Mutating a minibinder against an Oryza ubiquitin-like protease domain protein

The target was a ubiquitin-like protease family profile domain-containing protein from Oryza.

Target sequence: MGASIAYVNPMMVCETTHTVRISENSTVLKNKIDEEKKDYVECLHKRKMAEVANYLAHSMLSHSDKRVIMVPYHFGNHYILFLVYPTDQTVVVLDPADYDKQAYMEFLCLLNLAHGRYRKLGGFGKNPNRDKLYIRGRWPLPSIPYNAIRFDQKTLINLCMDLCQFIRCDICNHLGEFHDPHSELATDPKFKNLRVWEREHAMV

Starting minibinder sequence: GRRERFREYRERLKDPSLSREEKIEILVEMIEEVYGNVSREAAREILEALFDVLGEQVVEVLYPMFYALLKREEKS

Predicted starting complex, target first:
Amino acid sequence: MGASIAYVNPMMVCETTHTVRISENSTVLKNKIDEEKKDYVECLHKRKMAEVANYLAHSMLSHSDKRVIMVPYHFGNHYILFLVYPTDQTVVVLDPADYDKQAYMEFLCLLNLAHGRYRKLGGFGKNPNRDKLYIRGRWPLPSIPYNAIRFDQKTLINLCMDLCQFIRCDICNHLGEFHDPHSELATDPKFKNLRVWEREHAMV
Amino acid sequence: GRRERFREYRERLKDPSLSREEKIEILVEMIEEVYGNVSREAAREILEALFDVLGEQVVEVLYPMFYALLKREEKS
């Protein structure tokens, strides 16, 4: 019997959850001198990164009975699908748009930080001497000829988008048809406000 | 309807005697039905890559996704 799949909620883990995007004209910054603005942004950035890394580490722990965790990662107007294998200490990057790795480098660093915390909290990894995740990048996988002309990139992008939206809307949303009613998203008090928000926006 | 046809695809995919290649061909038919103008070769290569990573769990992810997409299209 194969291992089941776990999912991370894209509303909890995406580009905007770990980066700082504050307008220079925002009320938070308008009365600050340049040095105070820089310090505020750095502090906020570090806090957001720590919160996302901590969330991911605990997701890996709570899904220790699963082989793979699917992480639909939203940035800009599209998704990259990360497949995280905590026990195998591996991340597979399914990027249908073939972005330069630099575009998501910070998130790869966050996955490494999260896995490190997962291990310190008692999470299992096959190779105790390895402290970093194996990153297997690029869609398609290395077993396919590298000649990119063979791929219908538009179909790959559409499939990835649909898969990530399905995870967001139908699996991770507590009103979704495929939502797990016993998951932490469904039961943990820390997600109560998210569930209320989802209910209010479903009643339209 | 299309949803009934997809339930039939799901029943075919449950056959434990099917090879990986046979499952991929069923999934290719499903991809073509959902996305239309799709290169079969590209769809097959995408599915081979997913099977290399997810194994049999590919079906458990893709079938419910396709079914949900078809349900949404029938309402619009």

All structures here were computed, so every effect on binding is a prediction rather than a measurement.

The first mutation in the binder was E32I, and with it, predicted binding to the target was better. Position 32, in helix 2, had no lasting contact with the target as either glutamate or isoleucine. Elsewhere, binder I46 traded its contact with target W139 for one with T155. The benefit may have been indirect, but the contacts did not establish a cause. E32I was carried forward.

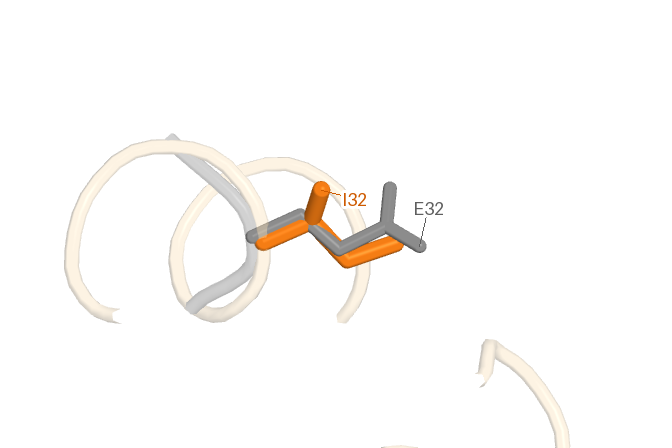
E32I, with the old side chain in gray and the new one in orange; target residues, blue in these close-ups, are too distant to appear here. Throughout, dashed lines are the polar contacts of just the one model drawn; only those that persist from model to model count as bonds in the text.

The M65E variant looked, in the prediction, like a far worse binder than the best design so far. In helix 4, M65 had rested against target D162, L163 and F166, whereas the variant could not be placed reliably on the target. A negative charge probably suited neither the hydrophobic leucine and phenylalanine nor the acidic aspartate. M65 was kept.

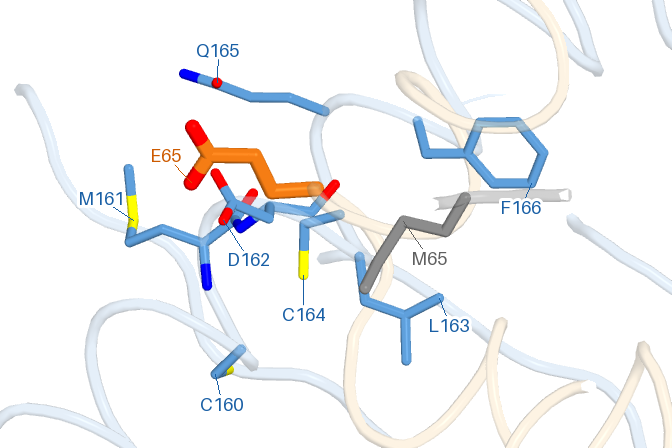
M65E laid onto the earlier design's pose, with target residues including D162, L163 and F166.

With M65V in place, the binder was predicted to fall far short of the best design so far. No dependable binding arrangement emerged. Valine is hydrophobic, but it is short, branched near the backbone and less comfortable in a helix, so it may have failed to reach target L163 and F166 as methionine did. The mutation was dropped.

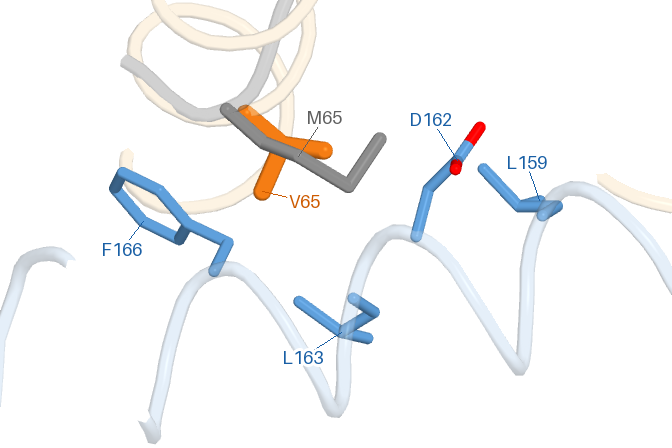
M65V laid onto the earlier design's pose, with target L159, D162, L163 and F166.

The Y35N variant was predicted to bind much less tightly than the best design so far. Y35, in binder helix 2, had lain against target T155, N158, L159 and D162 and formed a hydrogen bond to D162. With asparagine, the binder's placement became uncertain. This small amide can form hydrogen bonds, but it probably could not match the ring's reach or surface. Y35 stayed.

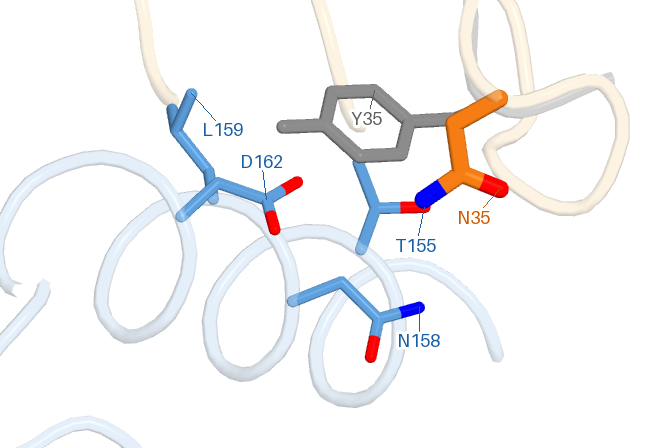
Y35N overlaid on the earlier design's pose, beside target T155, N158, L159 and D162.

When Y35F was made, the expected binding was far poorer than that of the best design so far, and the model found no convincing complex. Phenylalanine keeps the aromatic ring and lacks only the hydroxyl, which suggested that the hydrogen bond to target D162 was an important part of tyrosine's contribution. Tyrosine was again retained.

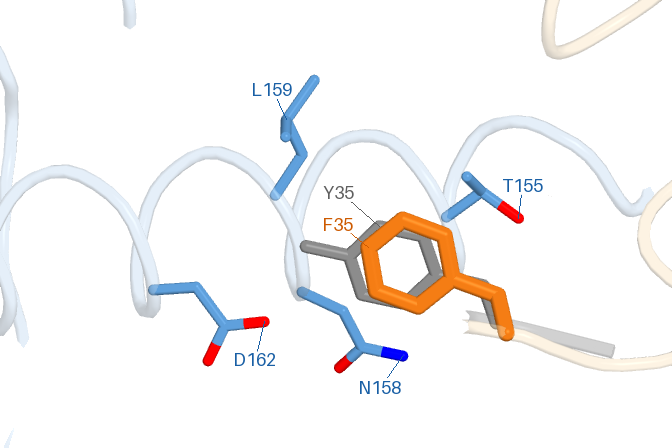
Y35F overlaid on the earlier design's pose, beside target T155, N158, L159 and D162.

The I46Y variant was modelled as a worse binder than the best design so far. From helix 3, I46 had packed against target T155 and L156. The variant's position on the target was too uncertain to assign new contacts, but a larger ring with a polar tip plausibly fitted badly where a compact aliphatic side chain had sat. I46 was kept.

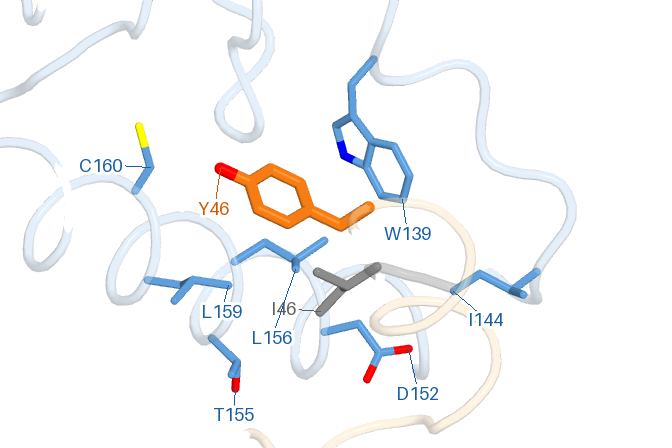
I46Y among target residues including W139, T155, L156 and L159.

With V38Y in place, the binder was predicted to underperform the best design so far by a wide margin. V38, in the loop between binder helices 2 and 3, had touched target T155. Tyrosine left no trustworthy binding mode, perhaps because the loop lay too close to the target to accommodate a ring. Valine remained.

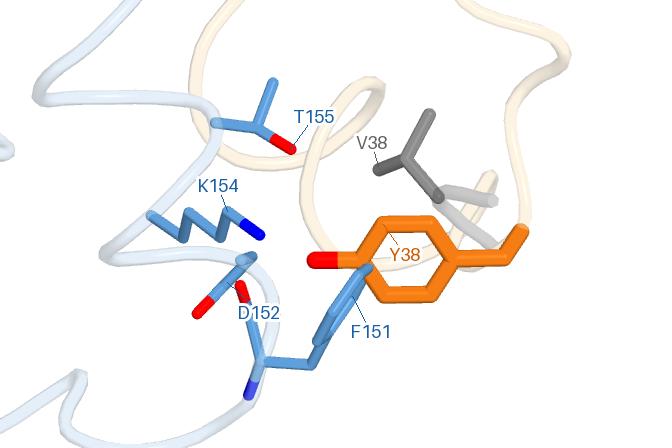
V38Y placed on the earlier design's pose, with target F151, D152, K154 and T155.

The L54Y variant bound far less tightly, by prediction, than the best design so far. L54, in binder helix 3, had nestled against M70 and L83 on the target's strands. The variant could not be positioned with confidence. That hydrophobic patch may have lacked both room for tyrosine and a partner for its hydroxyl. The mutation was set aside.

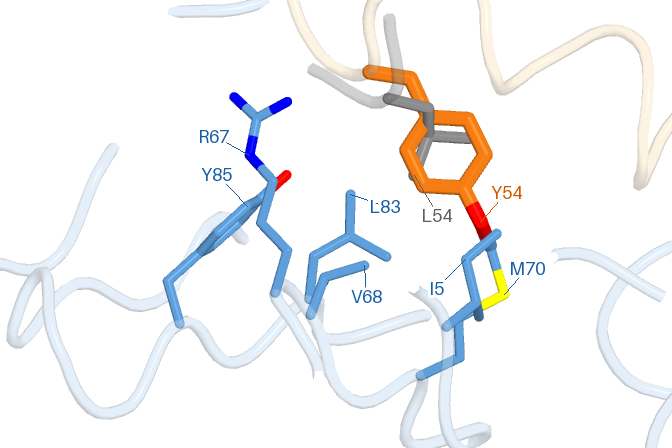
L54Y with target I5, R67, V68, M70, L83 and Y85.

Once M65Y was introduced, computed binding was far poorer than for the best design so far. Methionine's contacts with target D162, L163 and F166 gave way to an ill-defined complex. Since an acidic, a small branched and an aromatic replacement had all fared badly, the site seemed to favor a long, flexible, nonpolar side chain. M65 stayed in place.

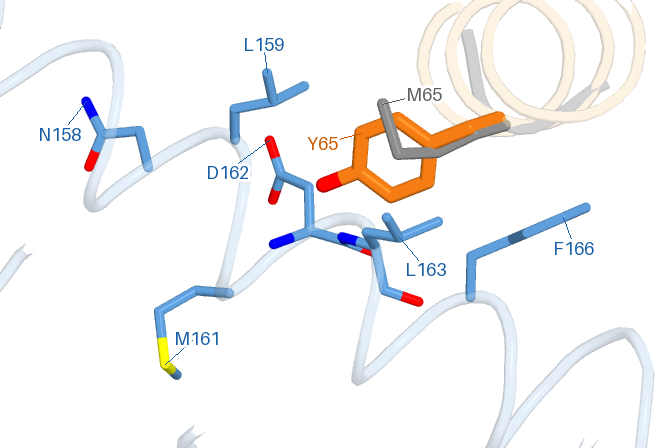
M65Y placed on the earlier design's pose, with target residues including L159, D162, L163 and F166.

The Y35Q variant looked like a much weaker binder in the model than the best design so far, and it had no reliable docked position. Glutamine is longer than asparagine, yet it apparently could not replace tyrosine's packing along the target helix and its bond to target D162. Together, the substitutions at binder position 35 suggested that ring and hydroxyl were both needed. Y35 was kept.

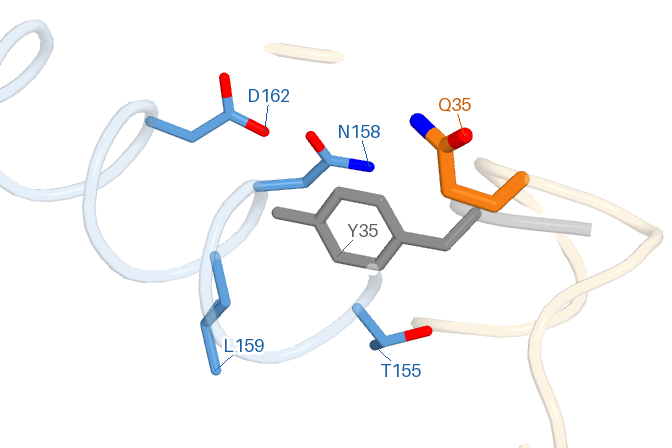
Y35Q laid onto the earlier design's pose, with target T155, N158, L159 and D162.

With E73K in place, the binder was predicted to outbind the best design so far. Neither glutamate nor lysine at this helix 4 position made persistent contact with the target, so contacts did not explain the gain. A positive charge may have suited the helix's C-terminal end, or the acidic target surface around D170 and E177. E73K was carried forward alongside E32I.

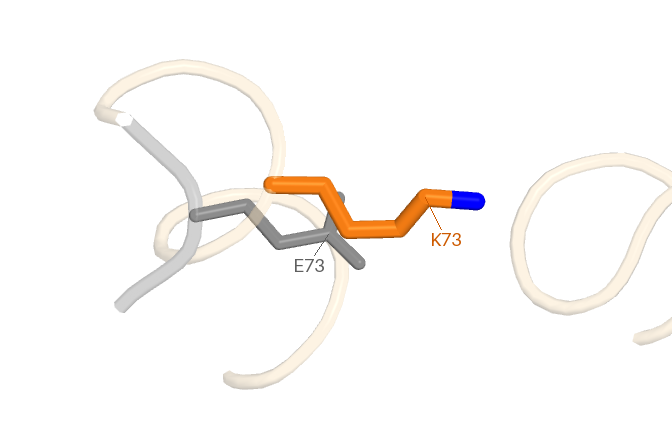
E73K, with no target residue near enough to be drawn.

The V38L variant was computed to bind much less tightly than the best design so far. Leucine touched target D152 and T155, just as valine did in that design. Elsewhere, binder Y35 lost target N158 and binder A49 lost target L141, while binder E45 gained target P142. Extra bulk in the loop may have nudged the rest of the interface out of position. V38 was retained.

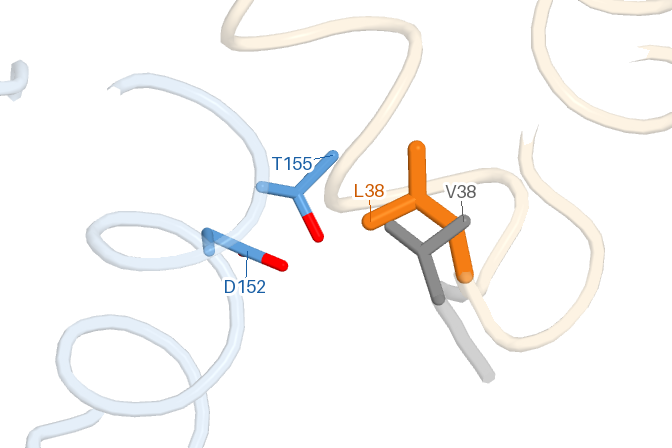
V38L beside target D152 and T155.

When N37D was made, predicted binding was better than for the best design so far. In the binder's loop, asparagine had only grazed target D152, and aspartate brushed both D152 and T155. Target W139 also changed partners, from binder L50 to V53. These small shifts did not clearly account for the gain, particularly with a new negative charge near an acidic residue. N37D joined E32I/E73K.

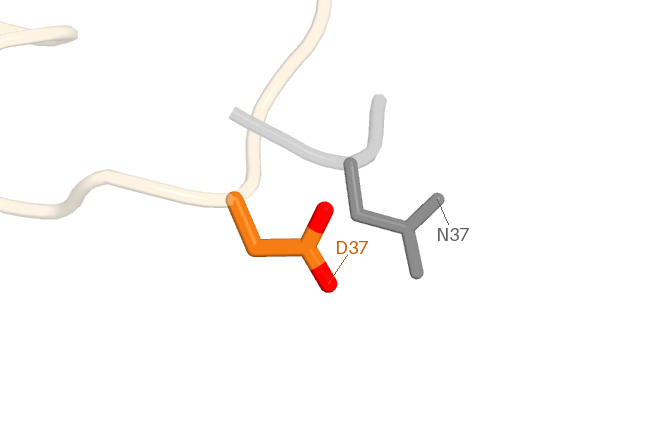
N37D, with no target residue close enough to be shown.

The F66W variant came out of the prediction as a worse binder than the best design so far. Both rings reached target L159 from helix 4, but other contacts moved. Binder L54 lost target V68, binder V61 exchanged target F166 for M70, and target W139 went back from binder V53 to L50. The larger ring may have disturbed how the helices sat on the target. F66 was kept.

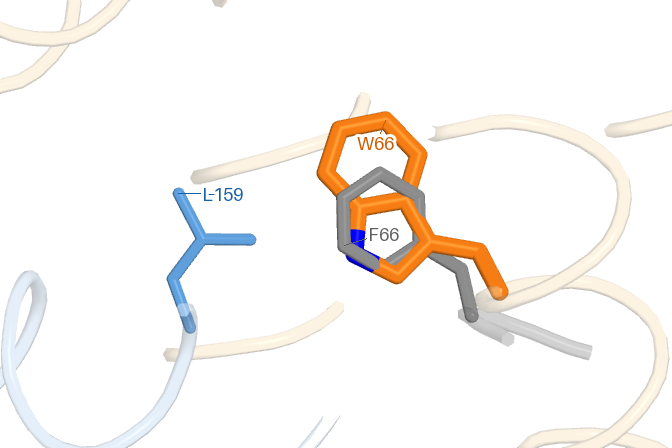
F66W beside target L159.

With V53A in place, the binder was expected to outperform the best design so far. In helix 3, valine had leaned on target L83 and W139, whereas alanine met target L141. The backbone hydrogen bond to target Y85 survived the change. Alanine is small and favors helices, so it may have steadied this segment or let it settle more comfortably against the target. V53A was carried forward.

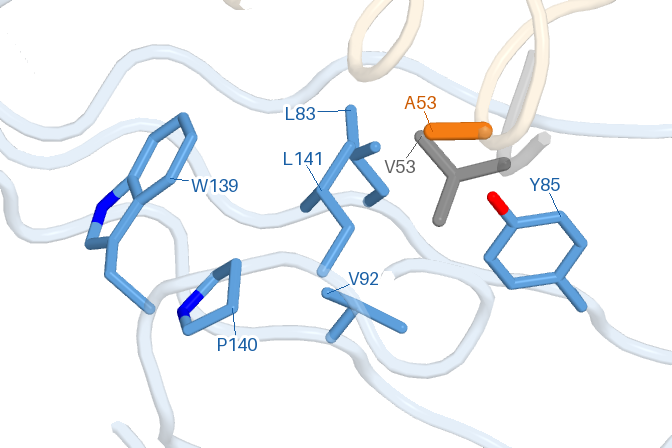
V53A with target L83, Y85, V92, W139, P140 and L141.

The Q57K variant was predicted to bind less tightly than the best design so far. Q57, in binder helix 4, had formed hydrogen bonds with both the backbone and the side chain of target S4, while lysine simply lay against target I5. Glutamine's amide can donate and accept hydrogen bonds, but lysine's side chain can only donate, which may explain the loss. Q57 stayed.

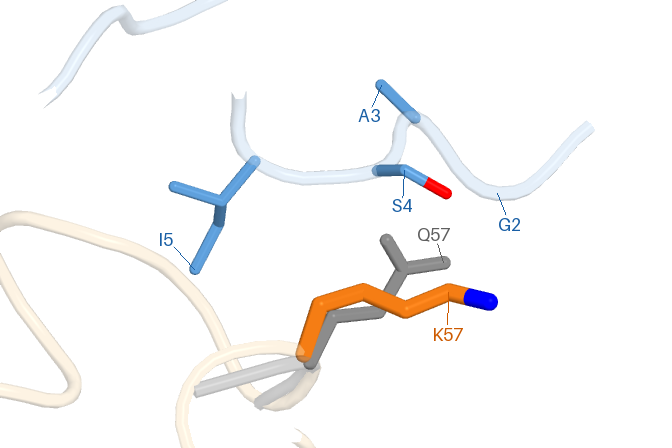
Q57K with target G2, A3, S4 and I5.

When V38E was made, modelled binding was far poorer than for the best design so far. Valine's contacts with target D152 and T155 gave way to a complex with no dependable geometry. Glutamate may have been repelled by D152, and, like leucine and tyrosine, it was probably too large for this loop position. The mutation was not kept.

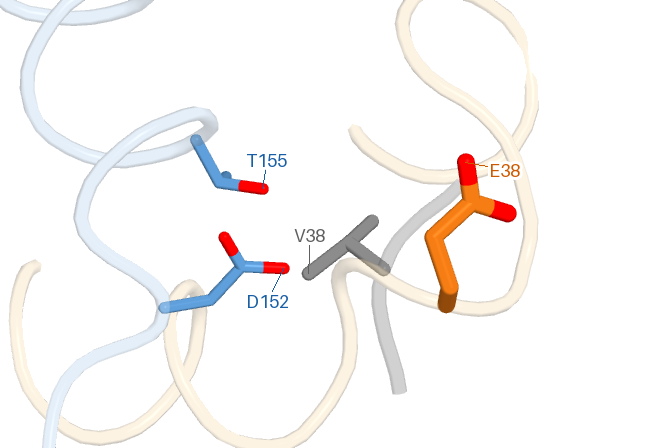
V38E overlaid on the earlier design's pose, beside target D152 and T155.

The best design overall carried E32I/N37D/V53A/E73K. It was predicted to bind far better than the starting design, and its interface was modelled with confidence.

Final sequence: GRRERFREYRERLKDPSLSREEKIEILVEMIIEVYGDVSREAAREILEALFDALGEQVVEVLYPMFYALLKRKEKS

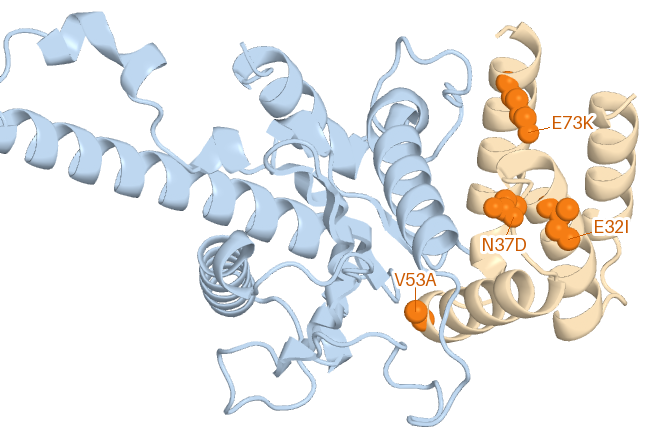
The whole final complex, with the target in pale blue, the binder in pale orange and the side chains of E32I/N37D/V53A/E73K as orange spheres.

The predictions favored a binder that fitted closely along the target's helical surface from T155 to F166. On the binder, this called for tyrosine at 35, with a ring for packing and a hydroxyl for target D162, and a flexible, nonpolar methionine at 65 against target L163 and F166. It also called for a small valine at 38 beside target D152 and T155, with isoleucine preferred to tyrosine at 46 and phenylalanine to tryptophan at 66.

Around the target's strands, the predictions favored leucine at binder position 54 against target V68, M70 and L83, alanine at 53 with its backbone bonded to target Y85, and glutamine at 57 for hydrogen bonds to target S4. In the final model, binder K71 and R72 also formed salt bridges with target E177 and D170, respectively, although no variant tested them.

The changes to avoid, according to the predictions, were added bulk at binder positions 38, 46, 54 and 66, acidic side chains at 38 or 65, a short or aromatic replacement for M65, and loss of the hydrogen bonds made by Y35 or Q57. What they favored was keeping those anchors, trimming position 53, and adjusting positions with little or no target contact: isoleucine at 32, aspartate at 37 and lysine at 73.